Scientist: A glutamate sits among mostly nonpolar side chains at this site on deoxyuridine 5'-triphosphate nucleotidohydrolase, our target. The binder is a nanobody, numbered sequentially along its chain.

Target sequence: MSEENLELKVEKLSADAILPTRGTEQSVGLDLYSNVEATIKPHDRTAIETGIAVAIPRGYYGRVASRSGLSLKFGLEVGAGVIDPDYRGPLVVILYNHSNIEYKVTKGSRIAQLICEKCALPAIVEVAAGSFKSEKDLQTERGTKGFGSTGV

Starting binder: QVQLVESGGGLVQAGGSLRLACIASGRTLSLFWFAWFRQAPGKEREFVAAILLSGRYTYYGESVKGRFTISRDNAKNTVYLQMNRLKPEDTAVYFCAARVILYSNPRNPNAYDFWGQGTQVTVSS

Backbone model:
């Protein structure tokens, strides 16, 4: 795993779908493209099909994020957008329009970006009620020896 | 808020065809994924088919692949299941289900928020 080059495997679900693209060599986000025409009414949202499915590498999750230009200029925002590495269904972008003006999504336009982010999948361990009140838990990473320096 | 009403069930001989319909009503139906599940007596609910958003993306259970076709008419808010080359093993109550799109497995019945009452399909030998 750590010895292999990371790949984002992508399946086109329609022949005219556009693969994600990186804007520059150092861009963390991969541009996502609309595969449909759509209109997002003021103060509403819609789901935009990208026409692709992706296999996020193990050890990562996919985050669908807003593009800054669309957010600033048109008040668009991506909703939800957590893609598990085992998800193989269509990648769909939920776009909110927070402005007073409708937004027309054109087929082939960039509507969001995809970021592969490292993540842990910790096991969940329940502790007994009151466990975080112990003296050990109150002695955190603070460097202060007395209470006067924090004002608490 | 979403109501689903199935129709089109009935008795059919093996090798025959049947078309089920699921009429949906409610708000924001364009945001919903729709599926058909079936349940034979004494068995757990089995995934049959799912159709997403615009109708361009479909999924099928292995036992029905190639024989069943799911489709969606957004103008009529109706989801169809065309069932061809029916077998006695296809005998079951067929349920229409719906959910808001989520990044989750469309084959999992627990991922669906709304369910119809079901329609009986009986395939005789």
């Amino acid at each position: 795993m750590s010895e292999e080059n990371l790949e984002l495997k992508v399946e086109k679900l329609s022949a005219d779908a556009i693969l994600p693209t990186r804007g520059t060599e150092q861009s963390v986000g991969l541009d996502l493209y609309s595969n449909v025409e759509a209109t997002i009414k003021p103060h509403d949202r819609t789901a935009i099909e990208t026409g692709i499915a992706v296999a996020i590498p193990r050890g990562y999750y996919g985050r669908v994020a807003s593009r800054s230009g669309l957010s600033l200029k048109f008040g668009l925002e991506v909703g939800a957008g957590v893609i598990d590495p085992d998800y193989r269904g269509p990648l769909v972008v939920i776009l909110y329009n927070h402005s007073n003006i409708e937004y027309k999504v054109t087929k082939g336009s960039r509507i969001a970006q995809l970021i592969c982010e490292k993540c842990a999948l910790p096991a969940i361990v329940e502790v007994a009620a009151g466990s975080f009140k112990s003296e050990k838990d109150l002695q955190t990473e603070r460097g202060t020896k007395g209470f006067g320096s924090t004002g608490v | 808020q979403v109501q689903l009403v199935e129709s089109g069930g009935g008795l059919v001989q093996a090798g025959g065809s049947l078309r089920l319909a699921c009429i949906a009503s409610g708000r924001t139906l364009s945001l919903f994924w729709f599926a058909w599940f079936r349940q034979a007596p004494g068995k757990e609910r089995e995934f049959v088919a799912a159709i997403l958003l615009s109708g361009r993306y479909t999924y099928y259970g292995e036992s029905v692949k190639g024989r069943f076709t799911i489709s969606r008419d957004n103008a009529k808010n109706t989801v169809y299941l065309q069932m061809n080359r029916l077998k006695p093993e296809d005998t079951a109550v067929y349920f229409c289900a719906a959910r808001v799109i989520l990044y989750s497995n469309p084959r999992n019945p627990n991922a669906y928020d709304f369910w119809g009452q079901g329609t009986q399909v009986t395939v005789s030998s």

Colleague: That is target Glu49, which meets the binder's CDR2 loop, while CDR3 lies against target Tyr87 and Val92. Every structure here, and every gain, loss or tie, is a computational estimate rather than a measurement.

Scientist: The first mutant changes binder Arg56 to Tyr and Tyr103 to Leu. Arg56 forms a salt bridge with target Glu49 and hydrogen bonds with Ser14 and Asn35. Tyr103 nestles against target Gly81, Val82, Ile83, Tyr87 and Val92, bonding to Val92's backbone. Positive, negative or null for affinity?

Colleague: Negative, by prediction. No reliable bound arrangement emerges. Both replacements remove hydrogen-bonding groups from their original places, so either could be responsible.

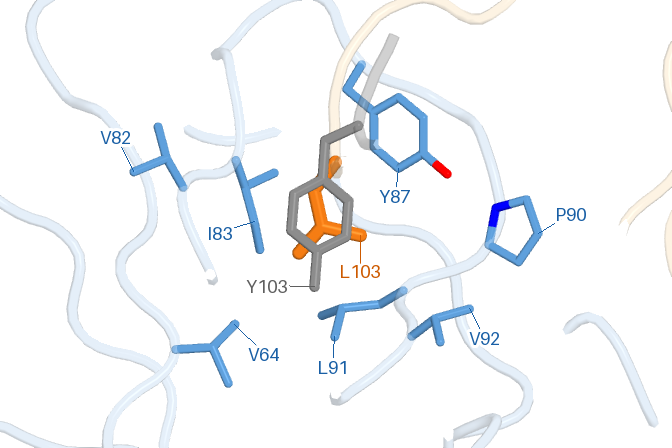
Binder Tyr103 to Leu near target Ile83, Tyr87 and Val92, with the old side chain gray, the new one orange and target residues blue. These views use one predicted model apiece and draw its polar contacts as dashes; some don't hold up in repeat predictions, and the text doesn't count them.

Scientist: Take Ser54 to Lys with Ser104 to Met. Ser54 hydrogen-bonds to target Glu49, and Ser104 grazes target Tyr87. Is the binder less effective?

Colleague: No, it is modelled as about equally effective, so the starting design remains the current lead. Lys54 finds no stable partner, and Met104 only brushes target Asp84 and Tyr87. Ser54's bonds appear dispensable here.

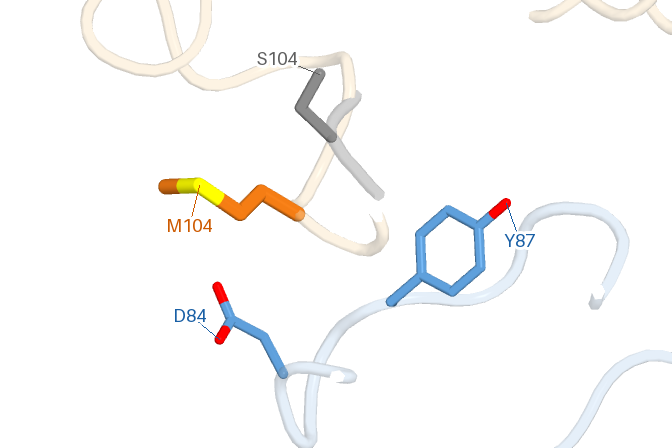
Binder Ser104 to Met, beside target Asp84 and Tyr87.

Scientist: Now Arg56 to Tyr comes with Tyr57 to Lys. Both old residues contact target Glu49, and Tyr57 also rests on Leu13 and Pro90. Does this do anything to binding?

Colleague: Yes, it is predicted to weaken it, leaving the binder's placement uncertain. Losing a salt bridge and putting charge beside nonpolar surface could both hurt.

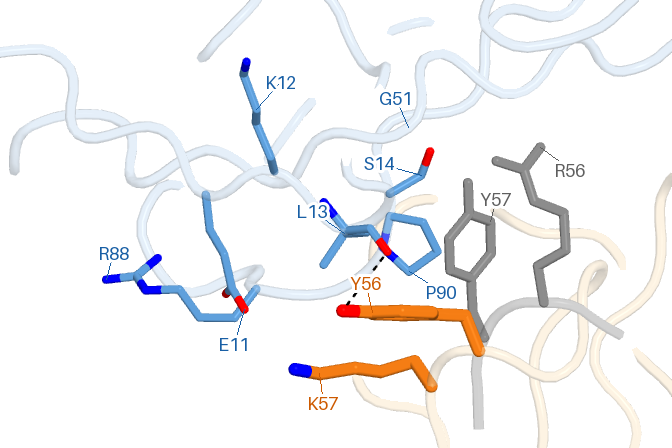
Binder Arg56 to Tyr and Tyr57 to Lys, near target Leu13, Ser14 and Pro90.

Scientist: Suppose Arg56 to Tyr, again at the salt bridge, accompanies Tyr59 to Leu, where the ring lies on target Pro90. In your opinion, is binding poorer or better?

Colleague: Poorer, the prediction says, with no dependable geometry to inspect. The recurring loss of arginine is suspicious, though it never comes alone.

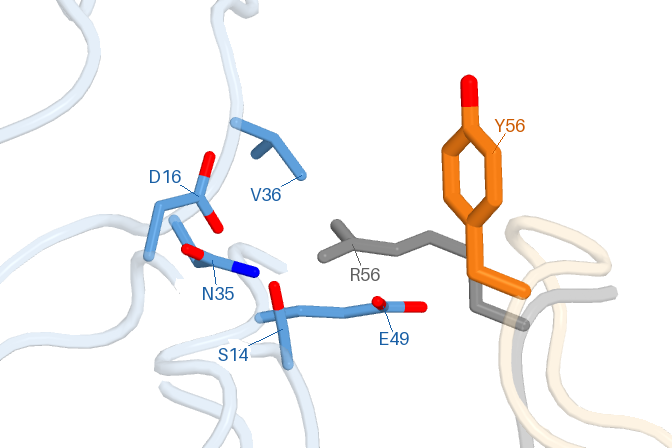
Binder Arg56 to Tyr, near target Ser14, Asn35 and Glu49.

Scientist: Binder Leu53 touches target Ala47, Glu49 and Val92. Does Leu53 to Glu, together with Tyr59 to Leu over target Pro90, strengthen binding?

Colleague: No, computed binding gets weaker. The new contacts are unresolved, but a carboxylate might be repelled by target Glu49 and would suit the nonpolar neighbours poorly.

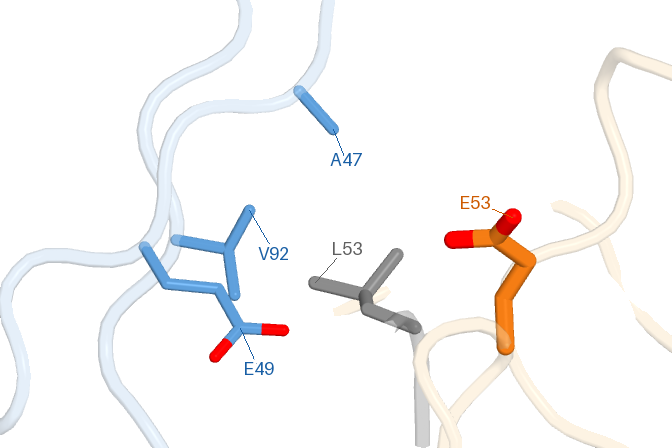
Binder Leu53 to Glu, with target Ala47, Glu49 and Val92.

Scientist: Binder Leu52 leans on target Pro90, and Tyr103 occupies the patch around target Ile83 and Tyr87. Would Leu52 to Ile with Tyr103 to Met tighten or loosen the grip?

Colleague: Tighten it, as modelled, and this becomes the current lead. Ile52 still meets target Pro90. Met103 gives up target Val82 and the hydrogen bond to Val92, but reaches Leu91 and pairs backbone to backbone with Asp84. Its flexibility may let the loop settle better, although Ile52 could share the credit.

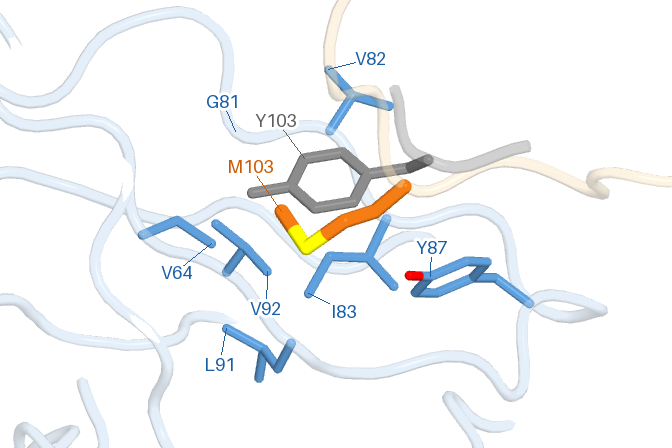
Binder Tyr103 to Met, among target Gly81, Ile83, Tyr87, Leu91 and Val92.

Scientist: In that lead, Arg56 bonds to target Asn35 and Glu49, while Tyr59 skims target Arg88, Gly89 and Pro90. How do you rate Arg56 to Gln with Tyr59 to Leu?

Colleague: Strongly negative for predicted affinity, with no trustworthy bound structure. Glutamine can hydrogen-bond but cannot form a salt bridge, so charge may matter. The missing Tyr59 ring could also contribute.

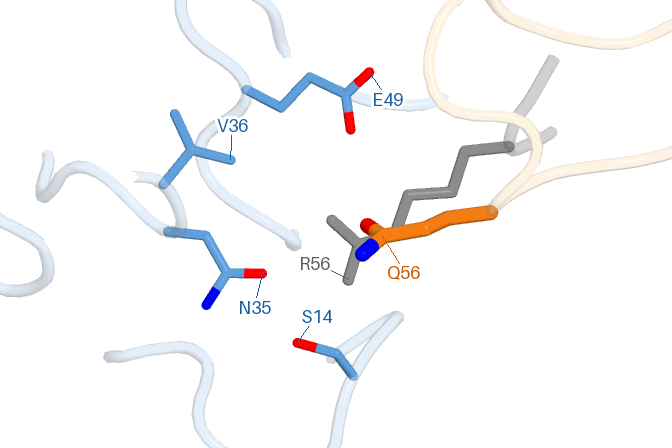
Binder Arg56 to Gln, near target Ser14, Asn35 and Glu49.

Scientist: Consider Tyr57 to Phe and Pro106 to Phe. Tyr57 covers target Leu13 and Pro90, and Pro106 has no lasting contact. Does the pair make the binder less effective?

Colleague: No, it is expected to be more effective, and both replacements carry forward. Phe57 keeps the same partners, while Phe106 now lies against target Tyr87. That added aromatic contact is a plausible reason, but removing the hydroxyl at 57 may help too.

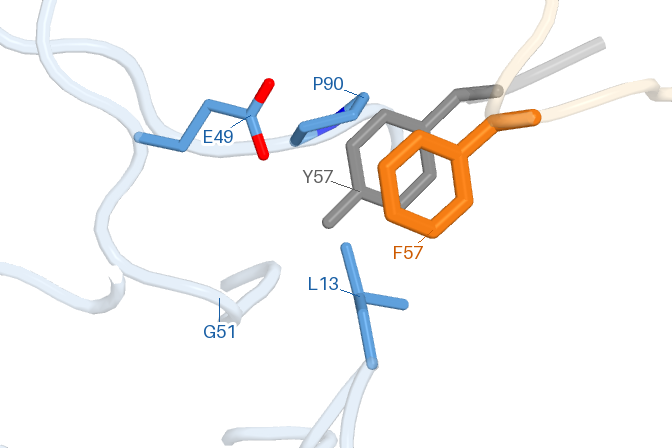
Binder Tyr57 to Phe, with target Leu13, Glu49 and Pro90.

Scientist: Binder Leu53 now contacts target Glu49 and Pro90, and Leu102 just reaches target Tyr87. Does Leu53 to Phe with Leu102 to Ile change anything?

Colleague: Yes, it strengthens predicted binding and becomes the current lead. Phe53 spans target Ala47, Glu49 and Val92, while Ile102 stays peripheral. Binder Trp33 also gains target Pro90, and binder Ser54 regains a hydrogen bond to Glu49. The broad ring probably covers these strands better, though its effect is not isolated.

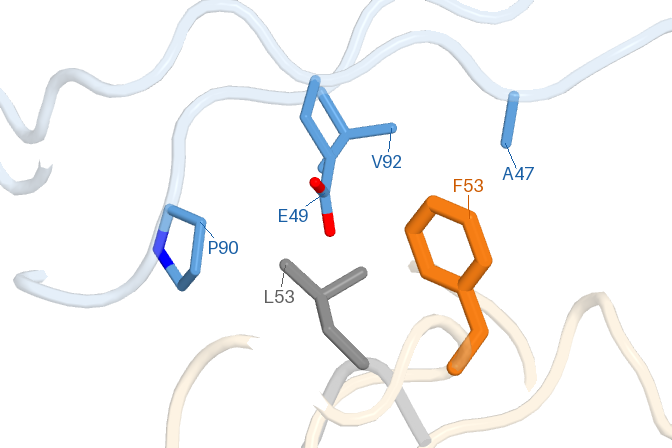
Binder Leu53 to Phe, with target Ala47, Glu49, Pro90 and Val92.

Scientist: Then take Phe53 to Tyr on those strands, with Phe106 to Ile at target Tyr87. Would you say this mutant binds better or more poorly than the current lead?

Colleague: More poorly, by computation. Both keep their partners, and Tyr53 even adds a hydrogen bond to target Ala47's backbone, but binder Trp33 loses target Tyr87. Burying a hydroxyl or thinning the aromatic packing may outweigh the new bond.

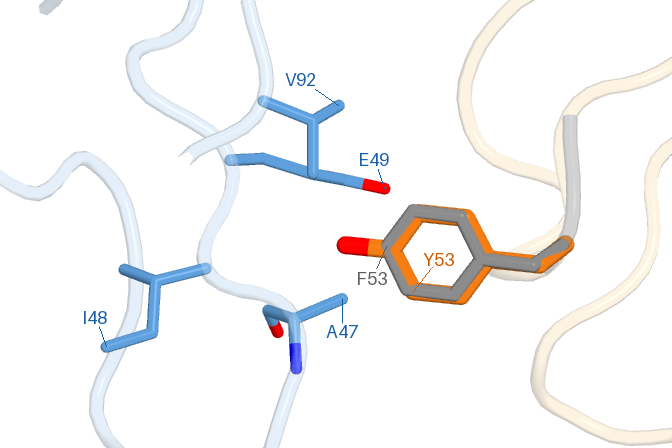
Binder Phe53 to Tyr, beside target Ala47, Glu49 and Val92.

Scientist: Binder Phe53 and Ile101 both touch target Val92. Does Phe53 to Leu with Ile101 to Lys strengthen binding?

Colleague: No, it is predicted to weaken. Lys101 trades target Val92 for a salt bridge with Asp84, and Leu53 trades target Ala47 for Pro90. The charge pair apparently fails to repay the lost nonpolar packing.

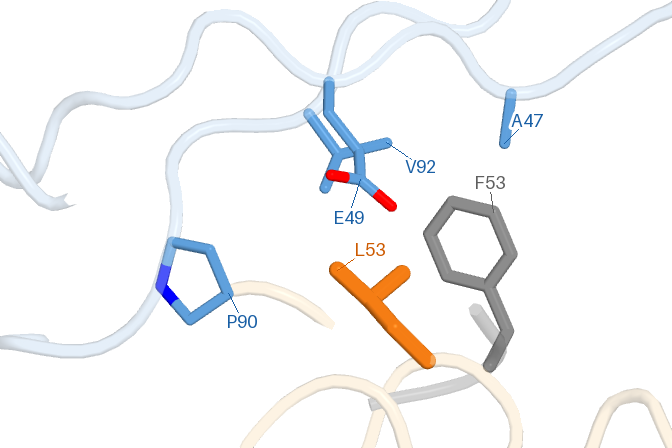
Binder Phe53 to Leu, with target Ala47, Glu49, Pro90 and Val92.

Scientist: Binder Phe57 sits on target Leu13 and Pro90, and Ser104 brushes target Asp84 and Tyr87. Would Phe57 to Leu with Ser104 to Phe tighten or loosen the hold?

Colleague: Loosen it, in the prediction. Leu57 keeps both partners, and Phe104 hardly engages. However, binder Met103 loses target Gly81 and its backbone bond to Asp84, and binder Trp33 loses target Tyr87. Bulk at 104 may displace CDR3, or leucine may cover its patch less well.

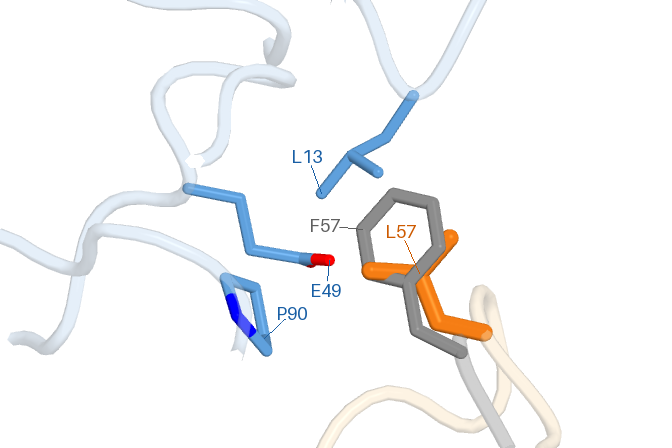
Binder Phe57 to Leu, near target Leu13, Glu49 and Pro90.

Scientist: Rate Ser54 to Thr with Asn105 to Ser. Ser54 bonds to target Glu49, and Asn105 lightly touches target Asp84, Asp86 and Tyr87.

Colleague: Negative for expected affinity. Thr54 keeps the bond and adds packing against Glu49, while Ser105 remains marginal. Binder Trp33 slips off target Tyr87, but the contacts offer no clear explanation.

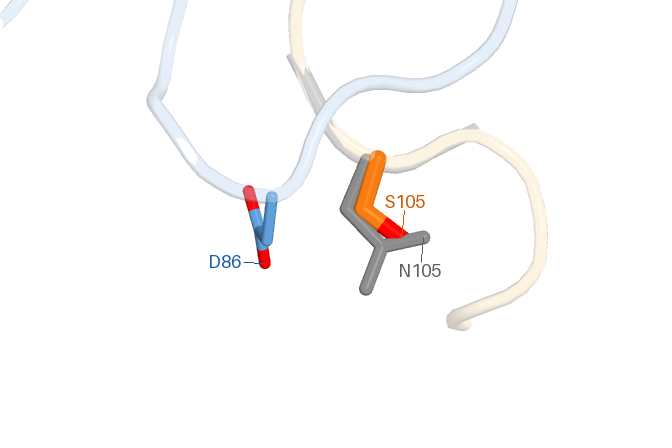
Binder Asn105 to Ser, beside target Asp86.

Scientist: Pair Asn105 to Ser, at that same fringe, with Phe53 to Leu over target Ala47, Glu49 and Val92. Is the binder more or less effective?

Colleague: Less effective, as computed. Leu53 again misses target Ala47, and Ser105 keeps only faint contacts. Binder Trp33 loses target Pro90, and binder Ser54 loses its Glu49 bond. This reverses gains that arrived with Phe53, suggesting the ring supports its neighbours.

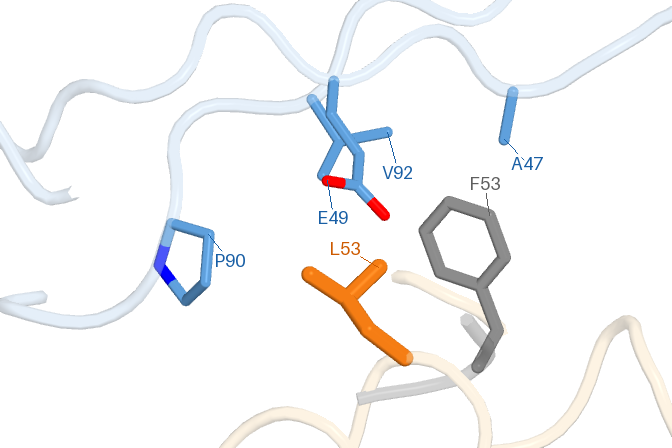
Binder Phe53 to Leu, near target Ala47, Glu49, Pro90 and Val92.

Scientist: What about Phe53 to Leu on that patch with Ser104 to Gly, where serine grazes target Asp84 and Tyr87? Any effect?

Colleague: Yes, predicted binding is far weaker. Leu53 holds only target Glu49 and Pro90, Gly104 scarcely meets target Tyr87, and binder Met103 loses its backbone bond to Asp84. Glycine may make CDR3 too mobile, compounding the loss of the ring.

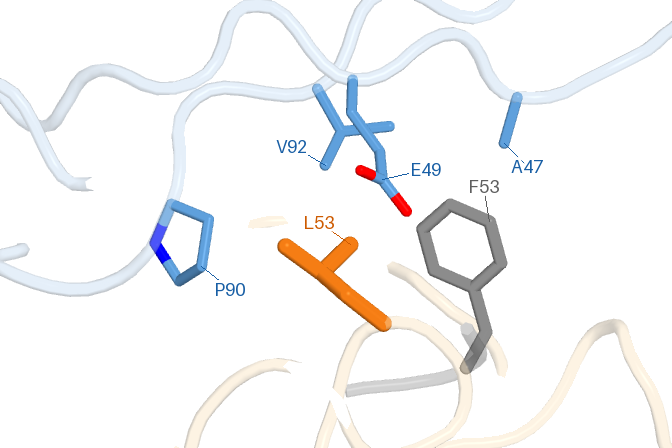
Binder Phe53 to Leu, alongside target Ala47, Glu49, Pro90 and Val92.

Scientist: Consider Arg56 to Leu with Phe57 to Tyr. Arg56 bonds to target Asn35 and Glu49, and Phe57 covers target Leu13 and Pro90. What is your opinion of it against the current lead?

Colleague: It is expected to bind more poorly. Tyr57 retains both partners, but Leu56 only skims target Glu49. Losing arginine's polar bonds seems the likelier cause.

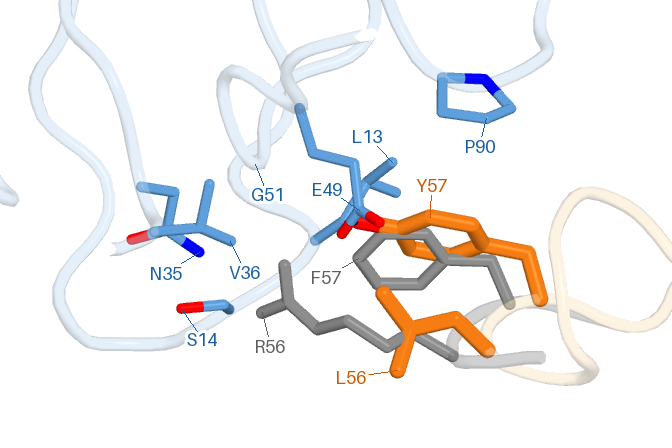
Binder Arg56 to Leu and Phe57 to Tyr, near target Leu13, Asn35, Glu49 and Pro90.

Scientist: Which design comes out best overall?

Colleague: The one carrying Leu52 to Ile, Leu53 to Phe, Tyr57 to Phe, Leu102 to Ile, Tyr103 to Met and Pro106 to Phe. It is predicted to bind far better than the start, with a confidently modelled interface.

Its sequence: QVQLVESGGGLVQAGGSLRLACIASGRTLSLFWFAWFRQAPGKEREFVAAIIFSGRFTYYGESVKGRFTISRDNAKNTVYLQMNRLKPEDTAVYFCAARVIIMSNFRNPNAYDFWGQGTQVTVSS

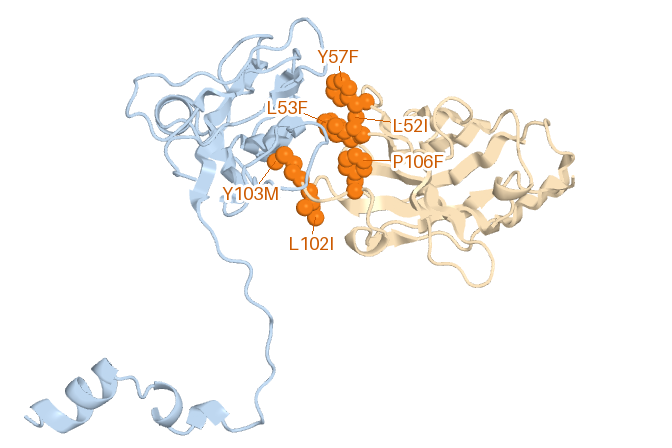
The whole final complex, with the target pale blue, the binder pale orange and side chains that differ from the start as orange spheres.

Scientist: So what does this target want from a binder?

Colleague: The replacements come in pairs, so individual preferences are inferences. In CDR2, the predictions favor arginine at 56 for target Glu49 and Asn35, surrounded by hydrophobic packing: Phe53 across target Ala47 and Val92, Phe57 on target Leu13 and Pro90, and Ile52 and Tyr59 on that same proline. In CDR3, they favor nonpolar Ile101 on target Val92 and flexible Met103 against target Ile83 and Leu91, with its backbone bonded to Asp84. Aromatic binder residues Phe106 and Trp33 both meet target Tyr87.

They disfavor mutants that remove Arg56, put charge at binder positions 53, 57 or 101, exchange Phe53 for leucine or tyrosine, or place glycine or phenylalanine at 104. An added hydrogen bond or salt bridge is not expected to help if it costs that hydrophobic packing.